A binder at this site on a LexA family protein from an unclassified Polynucleobacter faced a mixed chemical problem. Aliphatic side chains lay among charged and polar loops, so it had to cover hydrocarbon while satisfying nearby polar groups.

Target sequence: MTNTLNPDFSSHIFEQHFDIDGFLIANKAATYFFRVGSNAMAQAGINSGDRLVVDRSIKAKNRDTVVAVHEGQFLVRRLHVSNGRVELAAESEGYPLISLDSDEQLDIWGVVVGLVRKL

Starting nanobody, numbered sequentially rather than by an antibody scheme: QVQLQESGGGLVQAGGSLRLSCAASGTNITIKWMGWYRQAPGKERELVAGISEDGDIDYADSVKSRFTISRDNAKNTVYLQMNSLKPEDTAVYYCAAIILRGLIAQYWGQGTQVTVSS

Backbone model:
Amino acid sequence: MTNTLNPDFSSHIFEQHFDIDGFLIANKAATYFFRVGSNAMAQAGINSGDRLVVDRSIKAKNRDTVVAVHEGQFLVRRLHVSNGRVELAAESEGYPLISLDSDEQLDIWGVVVGLVRKL
Amino acid sequence: QVQLQESGGGLVQAGGSLRLSCAASGTNITIKWMGWYRQAPGKERELVAGISEDGDIDYADSVKSRFTISRDNAKNTVYLQMNSLKPEDTAVYYCAAIILRGLIAQYWGQGTQVTVSS
């Protein structure tokens, strides 16, 4: 007699219906989609061509992934606020740390809360 | 406008204690980090101690176990308790803060002199 094989799904849940917008978007009026144009955040799992879900109503915190404006350019970086310093860090080789000078102000345009990638 | 007001500096004998305070004021401010730097004559300004929004504390190695930073969130005020003071601690002490107010920026107080005589 052959045993019936039942795959173990106890640690996985299959969903036929999933509300992507409801999952990714908390404040619809403040949410924008940003197309990633570089690999500066590749080690954080953000690749060129990805769409980021960006919420402009969230106050940025230390270690958030942010869209910032620096030297007239939009950048996607890790925000560091520690040791009395404000820094925008890439998470990939070959992208220099951006440190805020004492007289500079930094425009944190929005906080990244999600990522969409079509395979 | 954001202002940082320091107080508590002065002259003290070696081995003595001082307590510095710094209050941040302004409209619609969110304090991300507050702390203290110091600058002795002929030396570069150096971080002494700081406390983040999340409560993480950093100390310079030269002041660990002797200095204690604390804060009162209701008053947007940070305190530096300085014990077992040494002549090497003589410097101008500057309050510093990283504050979100529309934009994020670093702010500095005017400094308070601490002099430790031997």

All structures and binding effects described here were computed, not measured. Each mutant was built from and compared with the incumbent, the best design up to that point.

## A105H

Per the model, A105H moved binding neither up nor down. In CDR3, alanine had rested against target Q105. Histidine kept that contact, reached target D103 and hydrogen-bonded to the backbone of target E104, without evident profit. Alanine stayed.

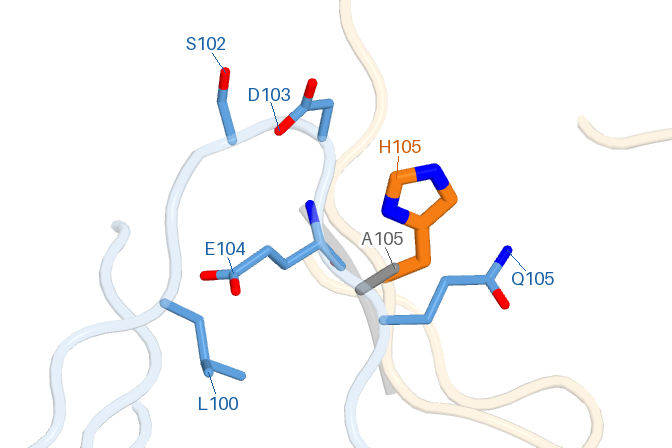
A105H beside target D103, E104 and Q105, with the old side chain gray, the new one orange and target residues blue. The close-ups each come from a single predicted structure, whose polar contacts are dashed; some don't hold up in repeat predictions, and the text doesn't count them.

## L100K and L103Y

L100K with L103Y probably left the binder holding the target less tightly. These CDR3 leucines had lain against target K59 and target Q105, L106 and D107, respectively. The mutant had no reliable pose and was discarded. Lysine might have repelled K59, but neither substitution was isolated.

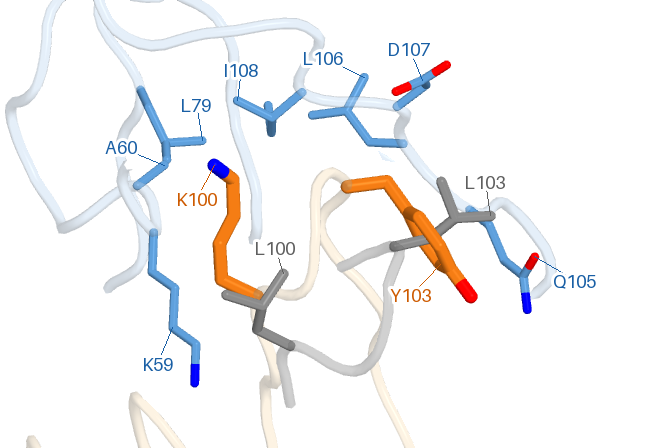
L100K and L103Y, overlaid on the earlier pose, near target K59 and Q105 to D107.

## I104F

The binder was changed by I104F, and predicted binding was impaired. In CDR3, isoleucine had nestled among target V86, L106 and I108, its backbone hydrogen-bonded to that of L106. Phenylalanine gave no dependable pose, perhaps because a rigid ring suited this aliphatic patch poorly. It was dropped.

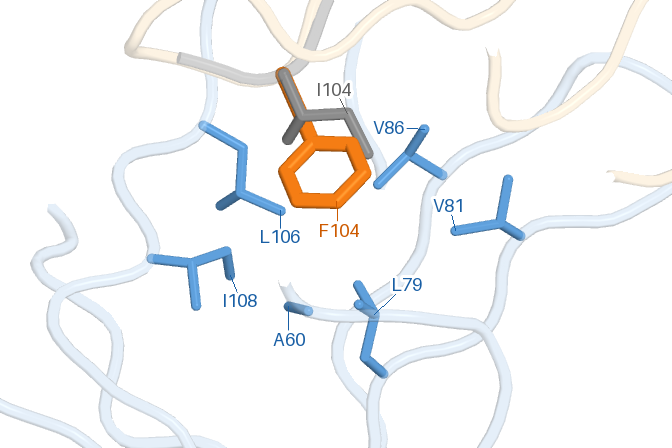
I104F among target V86, L106 and I108.

## E53N

With E53N introduced, predicted affinity fell. The CDR2 glutamate had only grazed target K61, and the mutant could not be placed with confidence. Loss of a longer-range attraction to the lysine was one possible cause. Glutamate was retained.

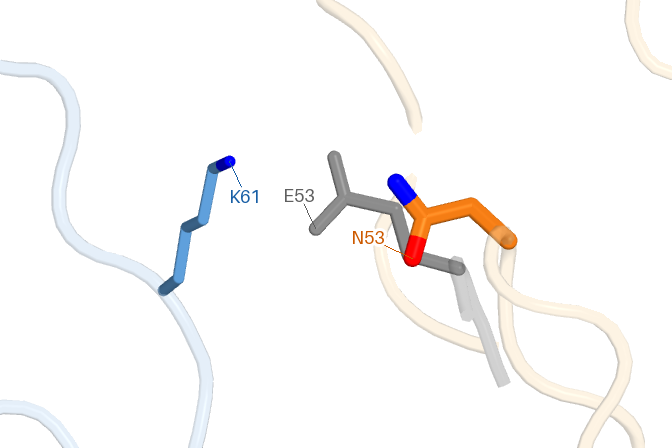
E53N, overlaid on the earlier pose, near target K61.

## L100V and L103G

After L100V and L103G, modelled binding moved downward. No trustworthy pose emerged. Both substitutions removed hydrocarbon that had covered target K59 and Q105 to D107, and glycine may also have loosened CDR3, though their shares were unresolved. Both leucines stayed.

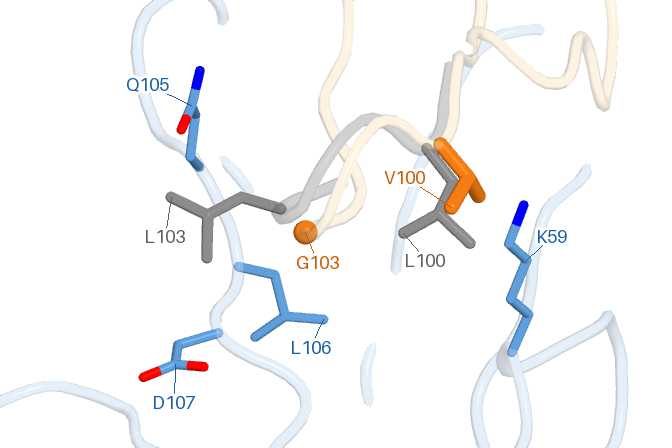
L100V and L103G near target K59, Q105, L106 and D107.

## T30S

T30S probably left the binder gripping the target far more tightly. In CDR1, threonine had hydrogen-bonded to target K59, which serine scarcely reached. Elsewhere, binder K32 gained contact with target V81, and framework Y37 a hydrogen bond to the backbone of target G84. Losing a methyl group may have let the binder settle differently, since the local contacts did not explain the gain. This mutant became the incumbent.

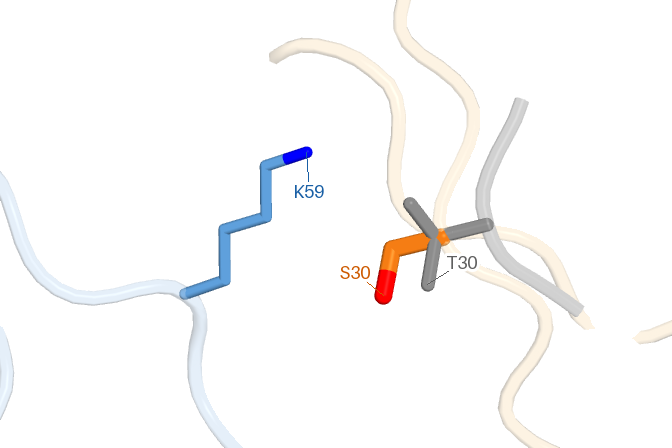
T30S beside target K59.

## L100I

The next substitution was L100I, and the computed result was weaker binding. Leucine had lain along target K59, whereas isoleucine met target A60 instead. Branching nearer the backbone apparently drew the side chain off the lysine's hydrocarbon stem. Leucine was kept.

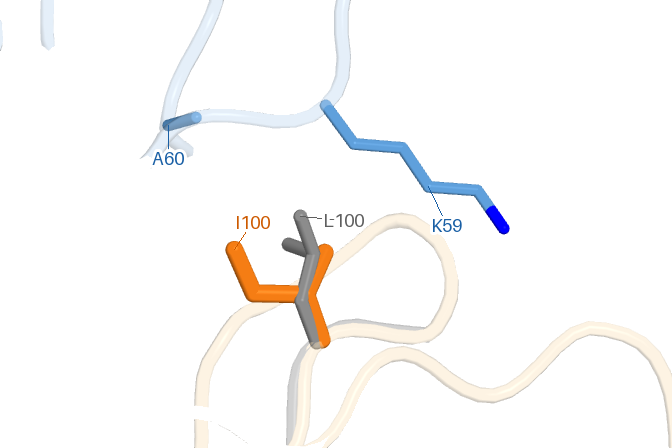
L100I beside target K59 and A60.

## I104L

With I104L introduced, predicted affinity rose. Leucine preserved the packing against target V86, L106 and I108 and the backbone bond to L106. Binder D58 gained contact with target N83, while binder L103 lost target L106 and binder Q106 lost its bond to the backbone of target G84. The isomer may simply have fitted the patch more comfortably. It was carried forward.

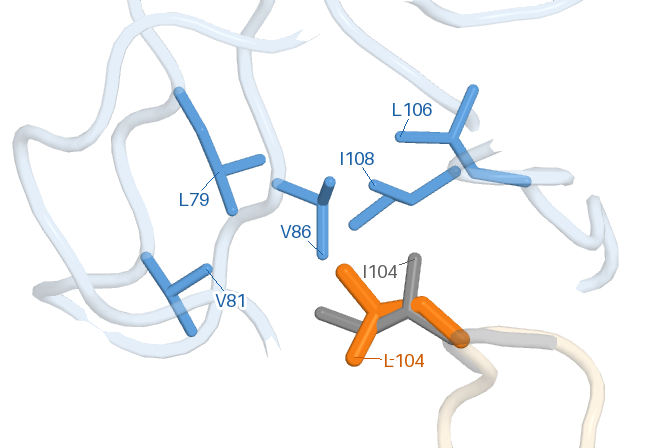
I104L among target V86, L106 and I108.

## L103F

Per the model, L103F moved binding downward. Leucine had touched target Q105 and D107. Phenylalanine added target L106, and binder L104 reached target L79. These extra contacts did not account for the decline, and the incumbent stood.

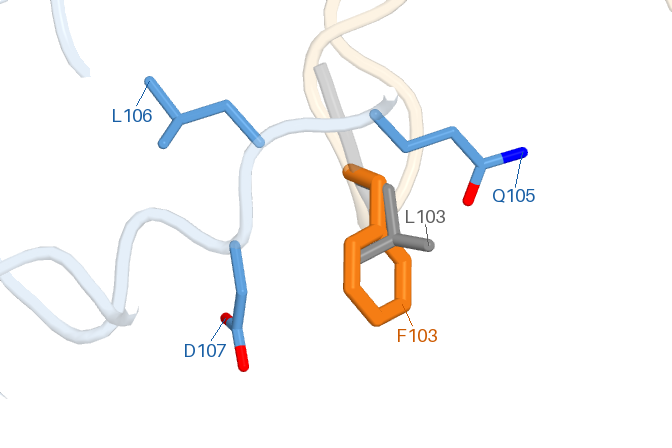
L103F against target Q105, L106 and D107.

## S52F

S52F probably left the binder holding on far less tightly. The CDR2 serine had just brushed target V81, and phenylalanine yielded no credible pose. There was presumably too little room for a ring, so serine remained.

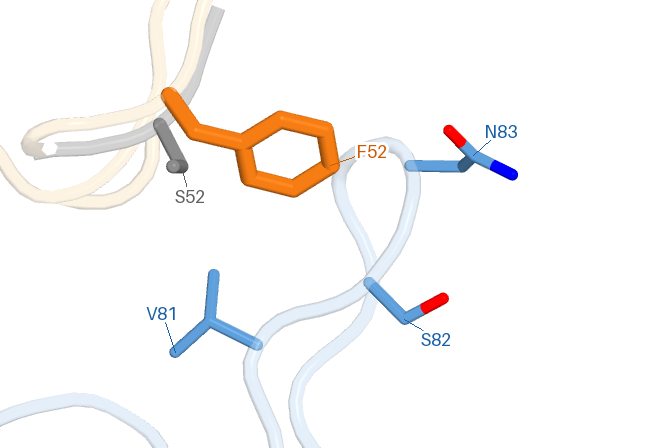
S52F near target V81, S82 and N83.

## A105K

The binder was changed by A105K, with no net effect on predicted binding. Lysine leaned on target Q105 as alanine had, its charge perhaps remaining in solvent. It was not adopted.

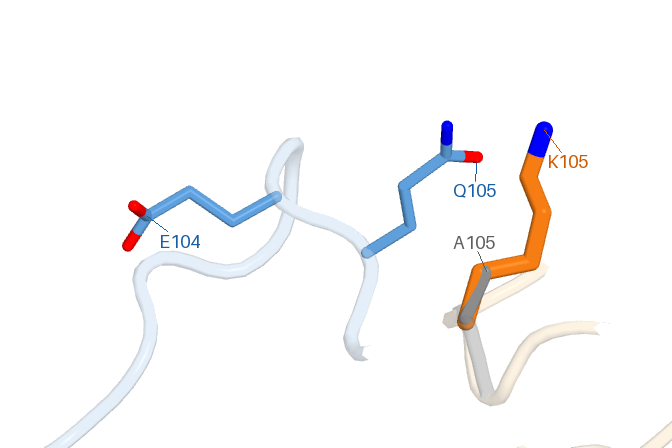
A105K beside target E104 and Q105.

## D58E and Q106H

With D58E and Q106H introduced, computed affinity rose. In CDR2, glutamate kept aspartate's contact with target N83 and, longer by a methylene, hydrogen-bonded to its backbone. In CDR3, glutamine had only skimmed target G84 and S102, whereas histidine bonded to the G84 backbone and lay against target V86 and S102. Either or both could have supplied the gain, and the pair entered the incumbent.

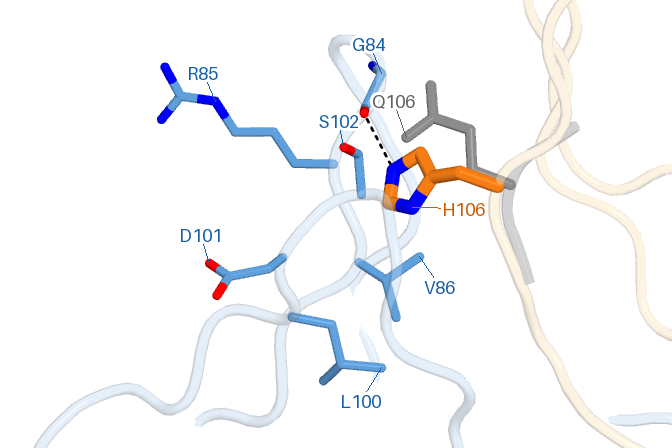
Q106H near target G84, V86 and S102.

## I98V and L103I

After I98V and L103I, modelled binding moved sharply downward. In CDR3, I98 had spanned target V81, G84, R85 and V86, but the shorter valine reached only V81 and V86. I103 kept leucine's partners, target Q105 to D107, while binder A105 lost target Q105. Poorer filling at 98 was a plausible but unisolated cause. Neither was kept.

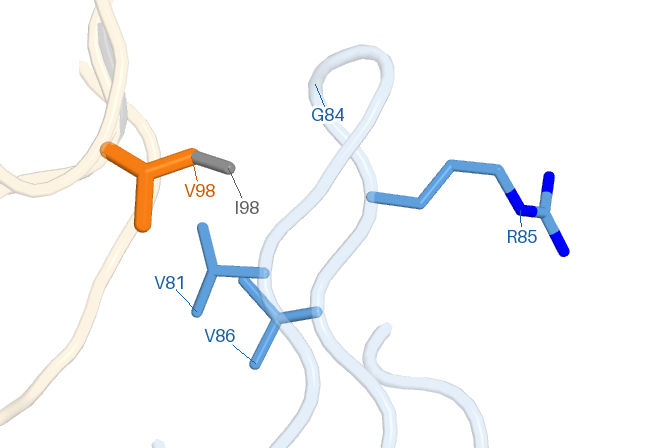
I98V against target V81, G84, R85 and V86.

## L104R

L104R probably left the binder attached far less tightly. Leucine had occupied the patch formed by target V86, L106 and I108, and arginine produced no convincing pose. The cost of burying a large charged group against hydrocarbon offered a likely reason. Leucine stayed.

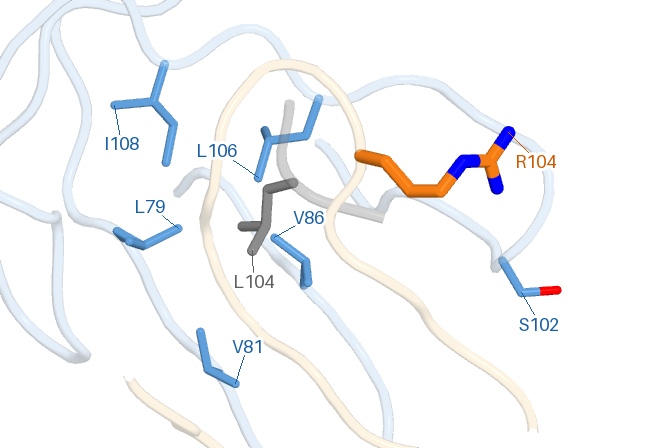
L104R among target V86, L106 and I108.

## A105Q

The substitution A105Q brought no net change in predicted binding. Glutamine maintained alanine's contact with target Q105 and added a hydrogen bond to it, while binder K32 picked up target V81. As with histidine, the new bond may merely have replaced one to water. Alanine remained.

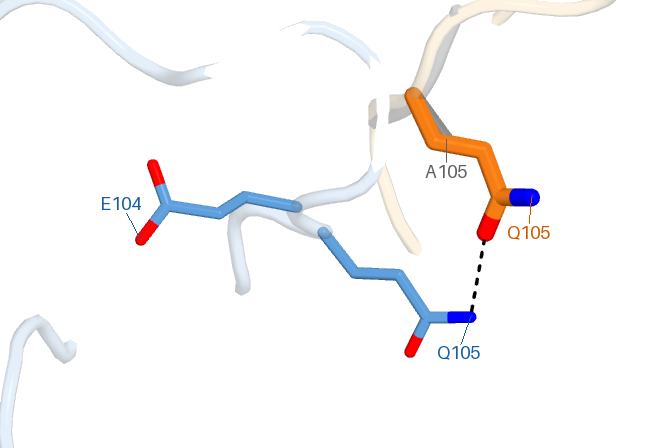
A105Q beside target E104 and Q105.

## L103N and L104F

With L103N and L104F introduced, predicted affinity fell steeply. Asparagine hydrogen-bonded to target Q105 and touched L106 but gave up leucine's contact with D107. Phenylalanine kept the backbone bond and target I108, yet traded packing on target V86 and L106 for A60, L79 and V81. Binder A105 also lost target Q105. The displaced ring fitted the earlier I104F result, although asparagine could have contributed. Both were rejected.

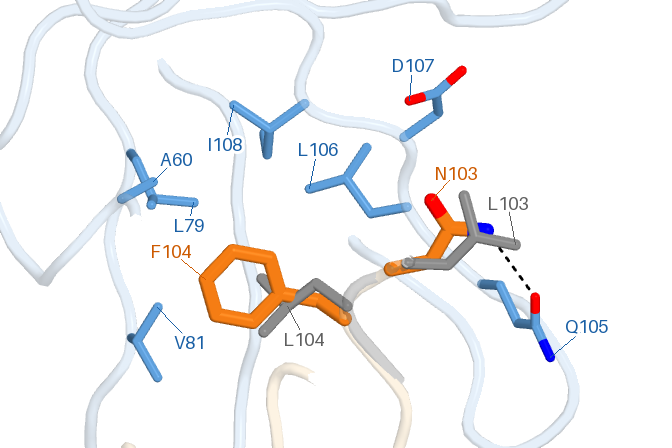
L103N and L104F near target L79, V81, Q105, L106 and I108.

## K32E

Per the model, K32E moved binding downward. The CDR1 lysine had hydrogen-bonded to the backbone of target A60. Glutamate, unable to donate to a carbonyl, made only glancing contact with target A60, K61 and V81. Neighboring target lysines evidently did not compensate, and K32 was kept.

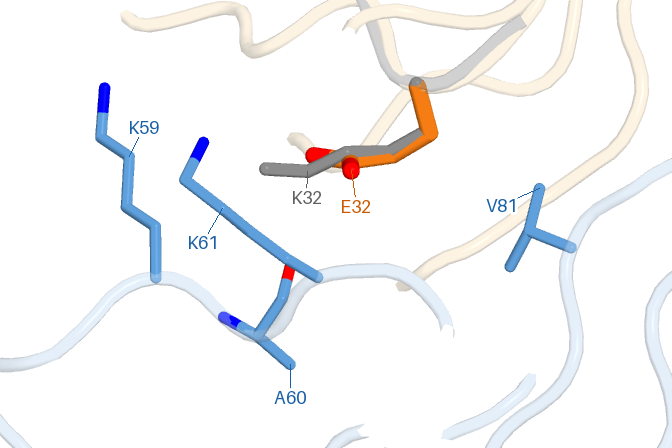
K32E near target A60, K61 and V81.

## The resulting design

The best design combined T30S, I104L, D58E and Q106H. It had a confidently modelled interface and was predicted to bind far better than the starting nanobody.

Final sequence: QVQLQESGGGLVQAGGSLRLSCAASGTNISIKWMGWYRQAPGKERELVAGISEDGDIEYADSVKSRFTISRDNAKNTVYLQMNSLKPEDTAVYYCAAIILRGLLAHYWGQGTQVTVSS

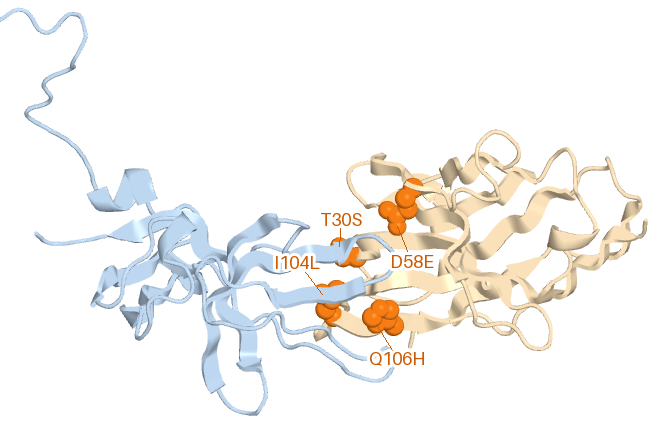
The final complex, with the target pale blue, the binder pale orange and side chains that differ from the start as orange spheres.

## What the target asked of a binder

The predictions favored an aliphatic CDR3. Binder L104 covered target V86, L106 and I108 while pairing backbones with L106, and I98 spanned target V81 and G84 to V86. Leucine fared best at binder 100, against target K59, and at 103, along target Q105 to D107.

Around this core, they favored polar groups that reached the target's backbone: binder K32 to A60 and, tested only together, E58 to N83 and H106 to G84. Serine was preferred at binder 30 and 52, and glutamate at 53. Binder W33 and L47 lay against target N83, and binder D54 and D56 formed salt bridges with target R63, though none of these was varied.

The predictions argued against rings at binder 52, 103 and 104, arginine at 104, charge reversal at 32 and, from paired substitutions only, shortening the CDR3 aliphatic side chains. Position 105 was indifferent to the replacements tried, even when they added hydrogen bonds.